Scientist: The target is exosome complex component CSL4, with this sequence: MAPPARYCIPGERLCSTEEATAGSGTYTRHGFIFSSLAGCLERKNEDNELPVVSVVRDSESQLLPNVGAVVTCKVCSINSRFAKVHILYVGSTPLKSTFRGTIRREDIRATEKDKVEVYKSFRPSDIVLAKVISLGDAQSNYLLSTAENELGVVVARSEAGVQMVPISWCEMQCPRTHTKEFRKVARVQPQFLQT

The starting binder is an antibody Fv: VH: EVTLKESGPALVKPTQTLTLTCTFSGFSLSTNEVAVGWIRQPPGKALEWLANINDNDVKLYNPSLKNRLTISKDTSKNQVVLTMTNMDPVDTATYYCARRPIMWLDVWGQGTMVTVSS VL: DIQMTQSPSSLSASVGDRVTITCLASEDIIGFLAWYQQKPGKAPKLLIYAAAILQSGVPSRFSGSGSGTDYTLTISSLQPEDFATYYCQQHLGRNLTFGGGTKVEIK

In silico complex, binder last:
């Protein structure tokens, strides 16, 4: 069994510049090499040259949507049965690449599910908070829910192209024209809490 | 009520390692879907984001400072710790921690001034 | 990286004036923009998130607008307490970036 790699803490003195050359994740001072990071020490040996020492932090975890995760989505298209979305965030973490999701009509609201209309809930280009309820059959189309009061539309534009202000759990208003549009509104502000 | 407070040394010598602690209350990095971030501001200059850590231990770093920063958390103590190595006088700034619920920084600490000089 | 360009860097205005501050993103940020107010010696305070939504407790004279790469903070009738520096910040990318700030001075 190979010995475990040495783990370094930030600011730890590693060795003399007479013994090695400073690589990534290190810095030199007063003839010594120090760790810049918390991570594993790596030593690269070279014929006829001083070895290069580096400190490498663990790879950033690849965050994927999982069941129960809250996600931030952009609505791509809608029809009478569902909204198709692209997932942009998992929790507070923006994704490097987007994933696809579906919000089914029955998953929009917790109550009165048979009376829900997709076109009164979402419109293309809306930004929506949702929760993952299934990873889907092909892992390329997550099933999402906005049934919880905290979930739903957070950013939407009016027909005039102006960003709307929420006025209730089910309506948003254009501040310029004062027209109202139906949306399933997320409760992310104190004014929404009073509906 | 959500609050955050920064603590750490007011004076650091060049080349030393700075360790800052953010102690917070009113939320948890184990049960809430939030992040805590660090931002600095040199005197008279603009805000600069440094790093975030969230409830899932996902860490993001400012790319220009990434090789000098380490962020960690202790959820049992409601603390987030930032370590910055090889300090230089240009790193003199007020350091803030702030809560990031989903997309924005909604509650900020008061900040702690860190001076880097001989 | 998404860069934020904020203008003007400073301005002077009288109480009651309408003040407009502009923030330009280097790429489309789809409304993921926040505005902060910072008074001297104090921590920044969130004013607006998601480009146009006022944070609780923020006076209605503050408003945000814009889309794509172009965003604006407006103070409809400047008050003495609005003397401060204002920052925009995009919150779409993995690297949070701030604008350079706009110092508002009252004549």
């Amino acid at each position: 069994m190979a010995p475990p790699a040495r783990y370094c803490i930030p600011g730890e003195r590693l060795c003399s510049t007479e013994e090695a050359t400073a690589g990534s994740g290190t810095y030199t001072r007063h003839g010594f090499i120090f760790s810049s990071l918390a991570g594993c020490l790596e030593r690269k040996n070279e014929d006829n040259e001083l070895p290069v020492v580096s400190v490498v932090r663990d790879s950033e975890s690849q965050l994927l949507p999982n069941v129960g995760a809250v996600v931030t989505c952009k609505v791509c298209s809608i029809n009478s049965r569902f909204a198709k979305v692209h997932i942009l965030y998992v929790g507070s973490t923006p994704l490097k690449s987007t994933f696809r999701g579906t919000i089914r009509r029955e998953d929009i609201r917790a109550t009165e599910k048979d009376k829900v209309e997709v076109y009164k809930s979402f419109r293309p280009s809306d930004i929506v908070l949702a929760k993952v309820i299934s990873l889907g059959d092909a892992q390329s189309n997550y099933l999402l829910s906005t049934a919880e009061n905290e979930l739903g539309v957070v950013v939407a534009r009016s027909e005039a192209g102006v960003q709307m202000v929420p006025i209730s759990w089910c309506e948003m208003q254009c501040p310029r024209t004062h027209t109202k549009e139906f949306r399933k509104v997320a409760r992310v502000q104190p004014q929404f809490l009073q509906t | 009520e959500v609050t955050l407070k920064e603590s750490g040394p007011a004076l650091v010598k060049p080349t030393q390692t700075l360790t800052l602690t953010c102690t917070f209350s009113g939320f948890s990095l184990s049960t809430n879907e939030v992040a805590v971030g660090w931002i600095r501001q040199p005197p008279g200059k603009a805000l600069e984001w440094l790093a975030n850590i969230n409830d899932n231990d996902v860490k993001l770093y400012n790319p220009s400072l990434k090789n000098r920063l380490t962020i960690s958390k202790d959820t049992s103590k409601n603390q987030v710790v930032l370590t910055m190595t090889n300090m230089d006088p240009v790193d003199t700034a007020t350091y803030y921690c702030a809560r990031r619920p989903i997309m924005w920084l909604d509650v900020w600490g008061q900040g702690t001034m860190v001076t880097v000089s001989s | 990286d998404i860069q934020m360009t904020q203008s003007p860097s400073s301005l002077s205005a009288s109480v009651g004036d309408r003040v407009t501050i502009t923030c330009l993103a280097s790429e489309d940020i789809i409304g993921f923009l926040a505005w902060y107010q910072q008074k001297p010696g104090k921590a920044p305070k969130l004013l607006i998130y998601a480009a146009a939504i006022l944070q609780s407790g923020v006076p209605s004279r503050f408003s945000g607008s814009g889309s794509g790469t172009d965003y604006t903070l407006t103070i409809s009738s400047l008050q003495p307490e609005d003397f401060a520096t204002y920052y925009c910040q995009q919150h779409l990318g993995r690297n949070l970036t701030f604008g350079g700030g706009t110092k508002v001075e009252i004549k």

Where do they meet?

Colleague: All structures and binding outcomes here are computed, not measured. Numbering runs sequentially along each chain; residues marked heavy or light are the binder's, and the rest are the target's. Loops from both antibody chains surround the target stretch from Tyr89 to Lys96. The heavy framework rests against Pro10, Tyr27 and Arg57, while light CDR2 lies near Gln163 and Gln189.

Scientist: In the first trial, would the antibody bind better or worse with glutamine in place of light Arg94?

Colleague: Worse, the prediction says. This CDR3 arginine forms a salt bridge with Glu60, hydrogen bonds to the backbone of Pro94, and lies against Pro94 and the similarly charged Lys96. The variant cannot be placed reliably, so its contacts are unknown, but a neutral glutamine could not keep the salt bridge. The starting design remains the current lead.

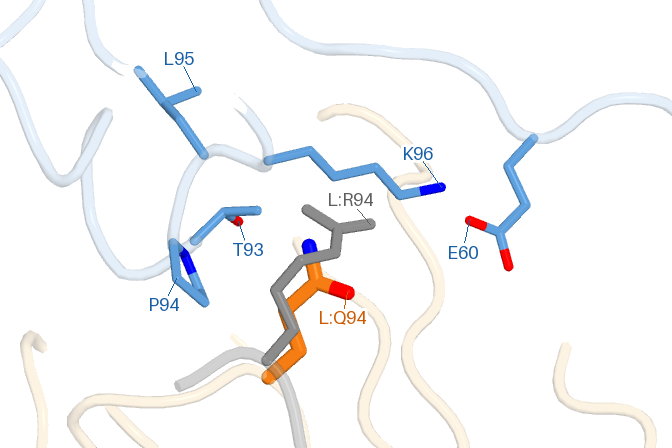
Glutamine (orange) in place of light Arg94 (gray), with target Glu60, Pro94 and Lys96 (blue). Each close-up shows one of several predicted models, with close polar atoms joined by dashes; the text follows the consensus of the predictions, so the two can differ.

Scientist: How should a variant with isoleucine in place of light Tyr49 and tyrosine in place of light Arg94 rank against the current lead?

Colleague: Below it in predicted binding, so neither is kept. Light Tyr49, in the framework, hydrogen bonds to Gln189, which an isoleucine side chain cannot do, and light 94 again loses its charge. Without a dependable model of this complex, I cannot divide the blame.

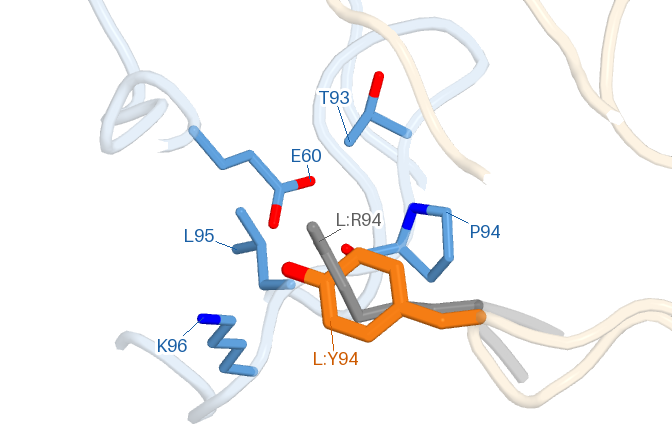
Tyrosine in place of light Arg94, laid onto the earlier design's pose, with target Glu60, Pro94 and Lys96.

Scientist: Any binding penalty from phenylalanine in place of light Leu92?

Colleague: None predicted, and no bonus either. This CDR3 residue hydrogen bonds to Tyr89 through its backbone both before and after, and the ring finds no steady contact of its own. That probably explains the tolerance. Leucine stays.

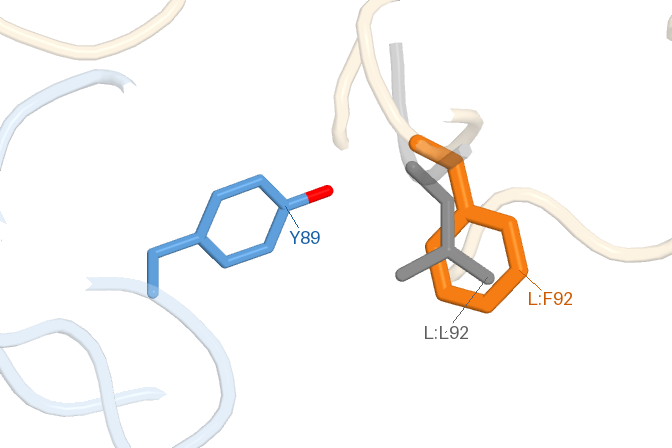
Phenylalanine in place of light Leu92, with target Tyr89.

Scientist: Take isoleucine in place of heavy Val58, lysine in place of heavy Arg100 and tyrosine in place of light Ile53. Do they make the antibody less effective at binding?

Colleague: No, more effective, as modelled. In light CDR2, the isoleucine only grazed Val154 and Gln189. Tyrosine packs against Val154 and Pro166 and hydrogen bonds to the Val154 backbone, a good use of a broad ring with a polar tip. Heavy Lys100 in CDR3 keeps arginine's bond to the Ser92 backbone, while heavy 58 in CDR2 goes from packing against Leu63 to brushing it and its surroundings. The tyrosine looks the likeliest contributor, but this trial does not isolate it. All three enter the current lead.

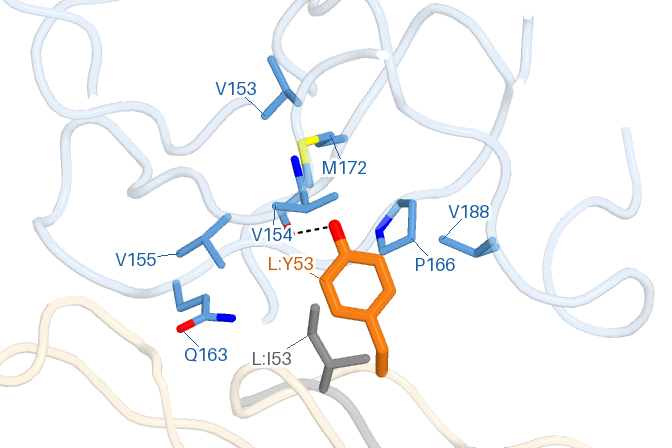
Tyrosine in place of light Ile53, with target Val154, Pro166 and Val188.

Scientist: Would binding be better or worse with threonine in place of light Tyr53?

Colleague: Predicted to be worse. The packing against Val154 and Pro166 and the bond to the backbone disappear, although light Ala52 now settles against Gln163. Threonine also has a hydroxyl, but seems too short to reach the target. Tyrosine stays.

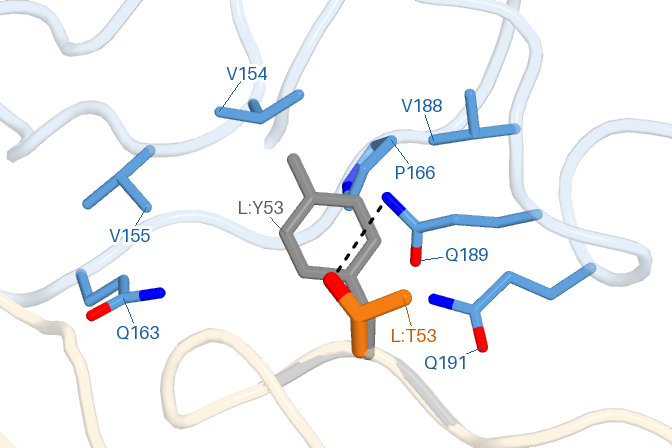
Threonine in place of light Tyr53, with target Val154, Gln163 and Pro166.

Scientist: Where does methionine in place of light Tyr49, with alanine in place of light Gly93, rank?

Colleague: Below the current lead in computed binding, and both are dropped. In the lead, light Tyr49 only skims Val188, and light Gly93 in CDR3 skims Tyr89 and Pro94. Such faint contacts do not explain the loss, and the variant's placement is uncertain.

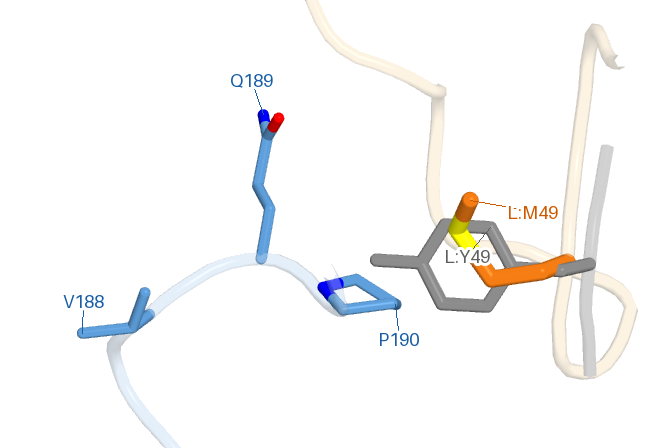
Methionine in place of light Tyr49, with target Val188, Gln189 and Pro190.

Scientist: Is there a penalty for combining arginine in place of heavy Lys100, lysine in place of light Gly31 and tyrosine in place of light Arg94?

Colleague: Yes, a large predicted penalty, so the current lead stands. No trustworthy arrangement emerges. Both residues tried at heavy 100 have bonded to Ser92, making that reversal a less obvious suspect. Light Gly31 in CDR1 sits just against Val155 and Gln163, where lysine might be crowded, and tyrosine cannot form the salt bridge with Glu60. Either could contribute.

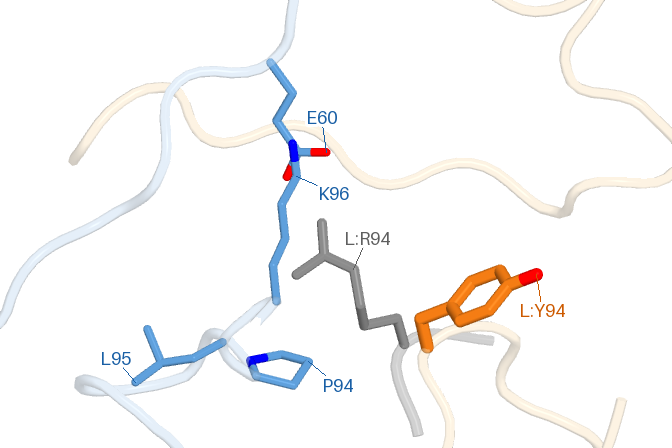
Tyrosine in place of light Arg94, superimposed on the earlier design's pose, with target Glu60, Pro94 and Lys96.

Scientist: Does glycine in place of heavy Glu33 render the binder less effective?

Colleague: No, it is expected to bind more effectively. The CDR1 glutamate made only glancing contact with Val70, Gly91 and Ser92. Glycine hydrogen bonds to Ser92 through its main chain, including backbone to backbone. Removing the side chain may let the loop approach more closely. Although light Asp28 loses a salt bridge with Arg157, this becomes the current lead.

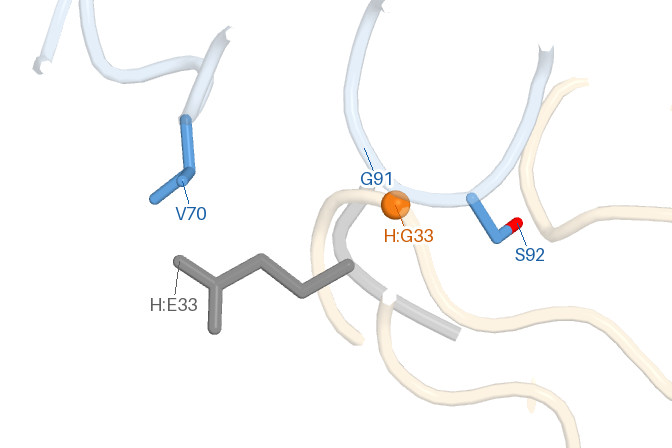
Glycine in place of heavy Glu33, with target Val70, Gly91 and Ser92.

Scientist: Better or worse, then, with glutamine in place of heavy Gly33?

Colleague: Worse, going by the model. Glutamine rests against Ala69 and Gly91, but the bonds to Ser92 go, as does the packing of heavy Met103 against Thr72. In this design the new contacts apparently do not repay those losses, so glycine is retained.

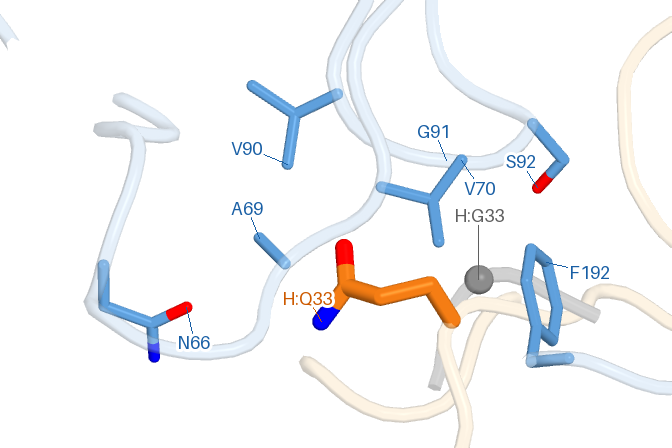
Glutamine in place of heavy Gly33, with target Ala69, Gly91 and Ser92.

Scientist: How should tryptophan in place of light Ala50 rank against the current lead?

Colleague: Above it in predicted binding. This CDR2 position keeps its backbone hydrogen bond to Gln163, and the indole now spreads over Leu129, Val154, Val155 and Val188. It plausibly buries a hydrophobic patch that alanine's methyl group was too small to cover. The salt bridge from light Asp28 to Arg157 also returns. The mutation is carried forward.

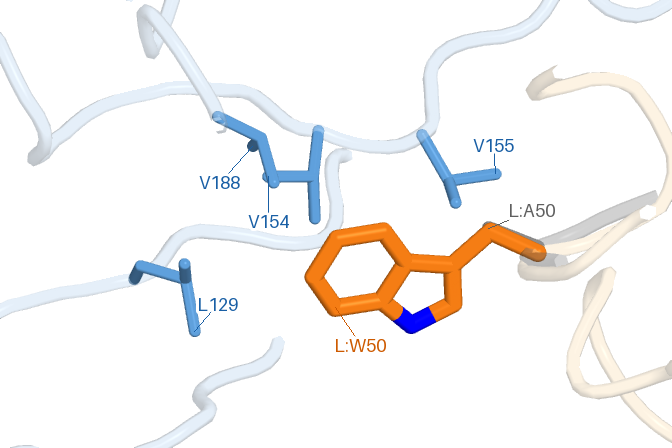
Tryptophan in place of light Ala50, with target Leu129, Val154, Val155 and Val188.

Scientist: Any penalty from glycine in place of heavy Ile102 together with leucine in place of light Ala52?

Colleague: None; the prediction is a bonus. Light 52 in CDR2 goes from hardly meeting Gln163 to packing against it and Val165, as suits a longer nonpolar side chain. Heavy 102 in CDR3 gives up contact with Leu193 and just grazes Ser92. Meanwhile heavy Ala35 gains a backbone hydrogen bond to Ser92, and light Trp50 loses its contact with Val188. The gain could reflect added packing, a freer heavy loop, or both. The pair joins the current lead.

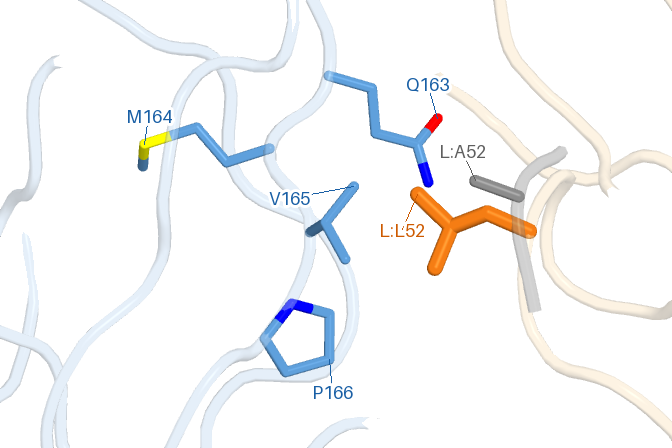
Leucine in place of light Ala52, with target Gln163 and Val165.

Scientist: Does valine in place of light Gly93 make binding less effective?

Colleague: No, about equally effective, as computed. Glycine only brushed Tyr89, and valine makes no lasting contact. Backbone bonds from heavy Ala35 to Ser92 and light His91 to Tyr89 drop out, as does light Arg94's packing against Pro94. The contacts do not explain why that costs so little. Glycine stays.

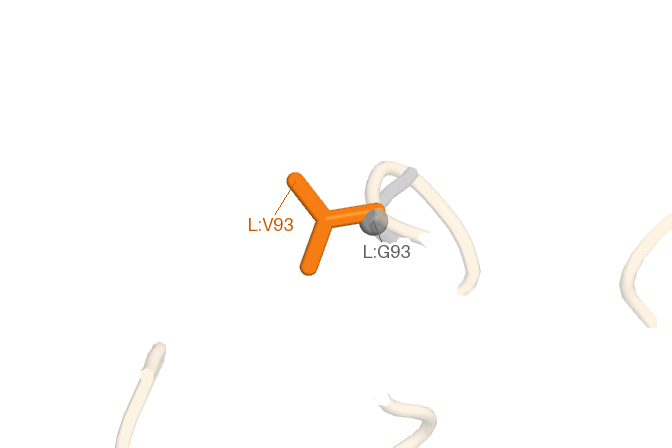
Valine in place of light Gly93, with no target residue near enough to be drawn.

Scientist: Would it bind better or worse with tyrosine in place of heavy Val34 and glutamate in place of light Arg94?

Colleague: Neither; predicted binding is similar. Heavy 34 in CDR1 scarcely reaches Ser92 either way. Light 94 loses its contacts with Glu60 and Pro94 but forms a salt bridge with Lys96, and heavy Lys59 gains a backbone hydrogen bond to Glu60. With opposite target charges nearby, either charge at light 94 may find a partner, unlike glutamine or tyrosine. The accompanying mutation keeps that reading tentative. The current lead is unchanged.

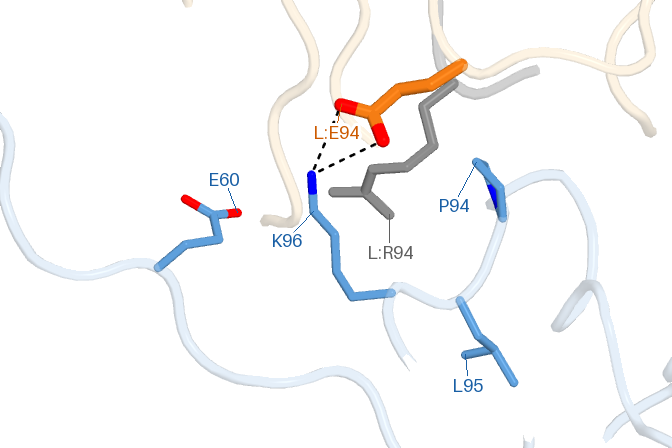
Glutamate in place of light Arg94, with target Glu60, Pro94 and Lys96.

Scientist: How does glutamine in place of heavy Gly33 rank when made in this lead?

Colleague: Level with it in modelled binding. Glutamine again forfeits the bonds to Ser92, only skimming the surface around Ala69 and Gly91, and heavy Thr15 loses a hydrogen bond to Arg29. The same mutation was unfavorable earlier, so perhaps the changes adopted since make the interface less dependent on this spot. Glycine is kept.

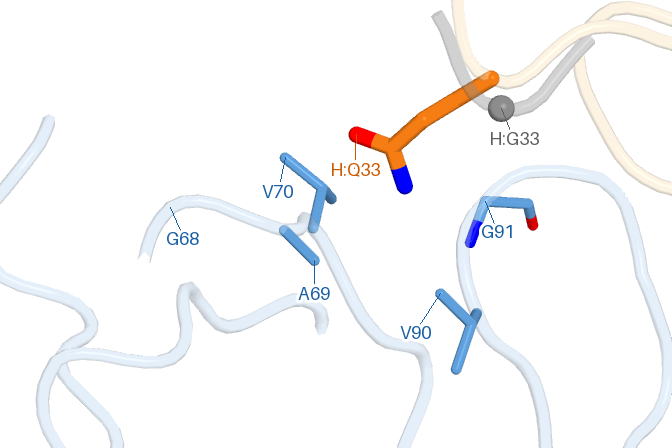
Glutamine in place of heavy Gly33, with target Ala69, Val70 and Gly91.

Scientist: Any binding penalty from alanine in place of light Trp50 and isoleucine in place of light Tyr53?

Colleague: Yes, a large one is predicted. Tryptophan covered Leu129, Val154 and Val155 and bonded through its backbone to Gln163; alanine merely grazes Gln163. Tyrosine bonded to the Val154 backbone and lay against Val154, Pro166, Val188, Gln189 and Phe192; isoleucine retains only Val188. Heavy Ala35 also loses its bond to Ser92. Together with the earlier single mutations, this suggests both rings matter. Neither reversal is kept.

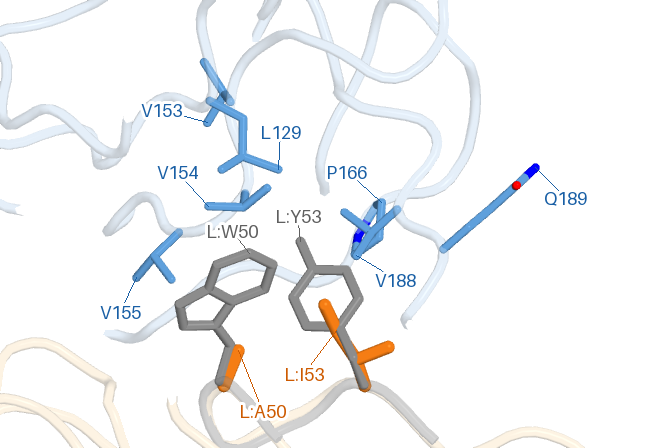
Alanine in place of light Trp50 and isoleucine in place of light Tyr53, with target Leu129, Val154, Pro166 and Val188.

Scientist: Which design is best overall?

Colleague: The one carrying heavy Gly33, Ile58, Lys100 and Gly102 with light Trp50, Leu52 and Tyr53. It is predicted to bind far better than the start, and its interface is modelled with confidence. Its sequence is: VH: EVTLKESGPALVKPTQTLTLTCTFSGFSLSTNGVAVGWIRQPPGKALEWLANINDNDIKLYNPSLKNRLTISKDTSKNQVVLTMTNMDPVDTATYYCARKPGMWLDVWGQGTMVTVSS VL: DIQMTQSPSSLSASVGDRVTITCLASEDIIGFLAWYQQKPGKAPKLLIYWALYLQSGVPSRFSGSGSGTDYTLTISSLQPEDFATYYCQQHLGRNLTFGGGTKVEIK

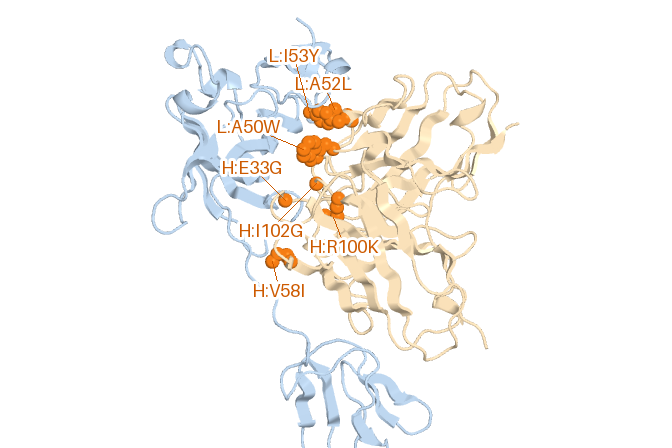
The whole final complex, with the target pale blue, the binder pale orange and side chains that differ from the start as orange spheres.

Scientist: So what does this target want from a binder?

Colleague: The predictions most clearly favor large aromatics in light CDR2: tryptophan at 50 over Leu129, Val154 and Val155, and tyrosine at 53 reaching Pro166 and the Val154 backbone. Leucine at light 52 extends that surface, though it is favored only as a pair with heavy Gly102. Near Ser92, they favor backbone hydrogen bonding by heavy Gly33, whose advantage depends on the surrounding design. Light 94 appears to want a charge that pairs with Glu60 or Lys96. The heavy framework contacts and light Phe32 against Tyr89 also persist, but are untested.

The predictions argue against shrinking light 50 or 53 and against the neutral replacements tried at light 94. Replacing light Tyr49 or putting lysine at light 31 also deserves caution, though both were tried only in combinations.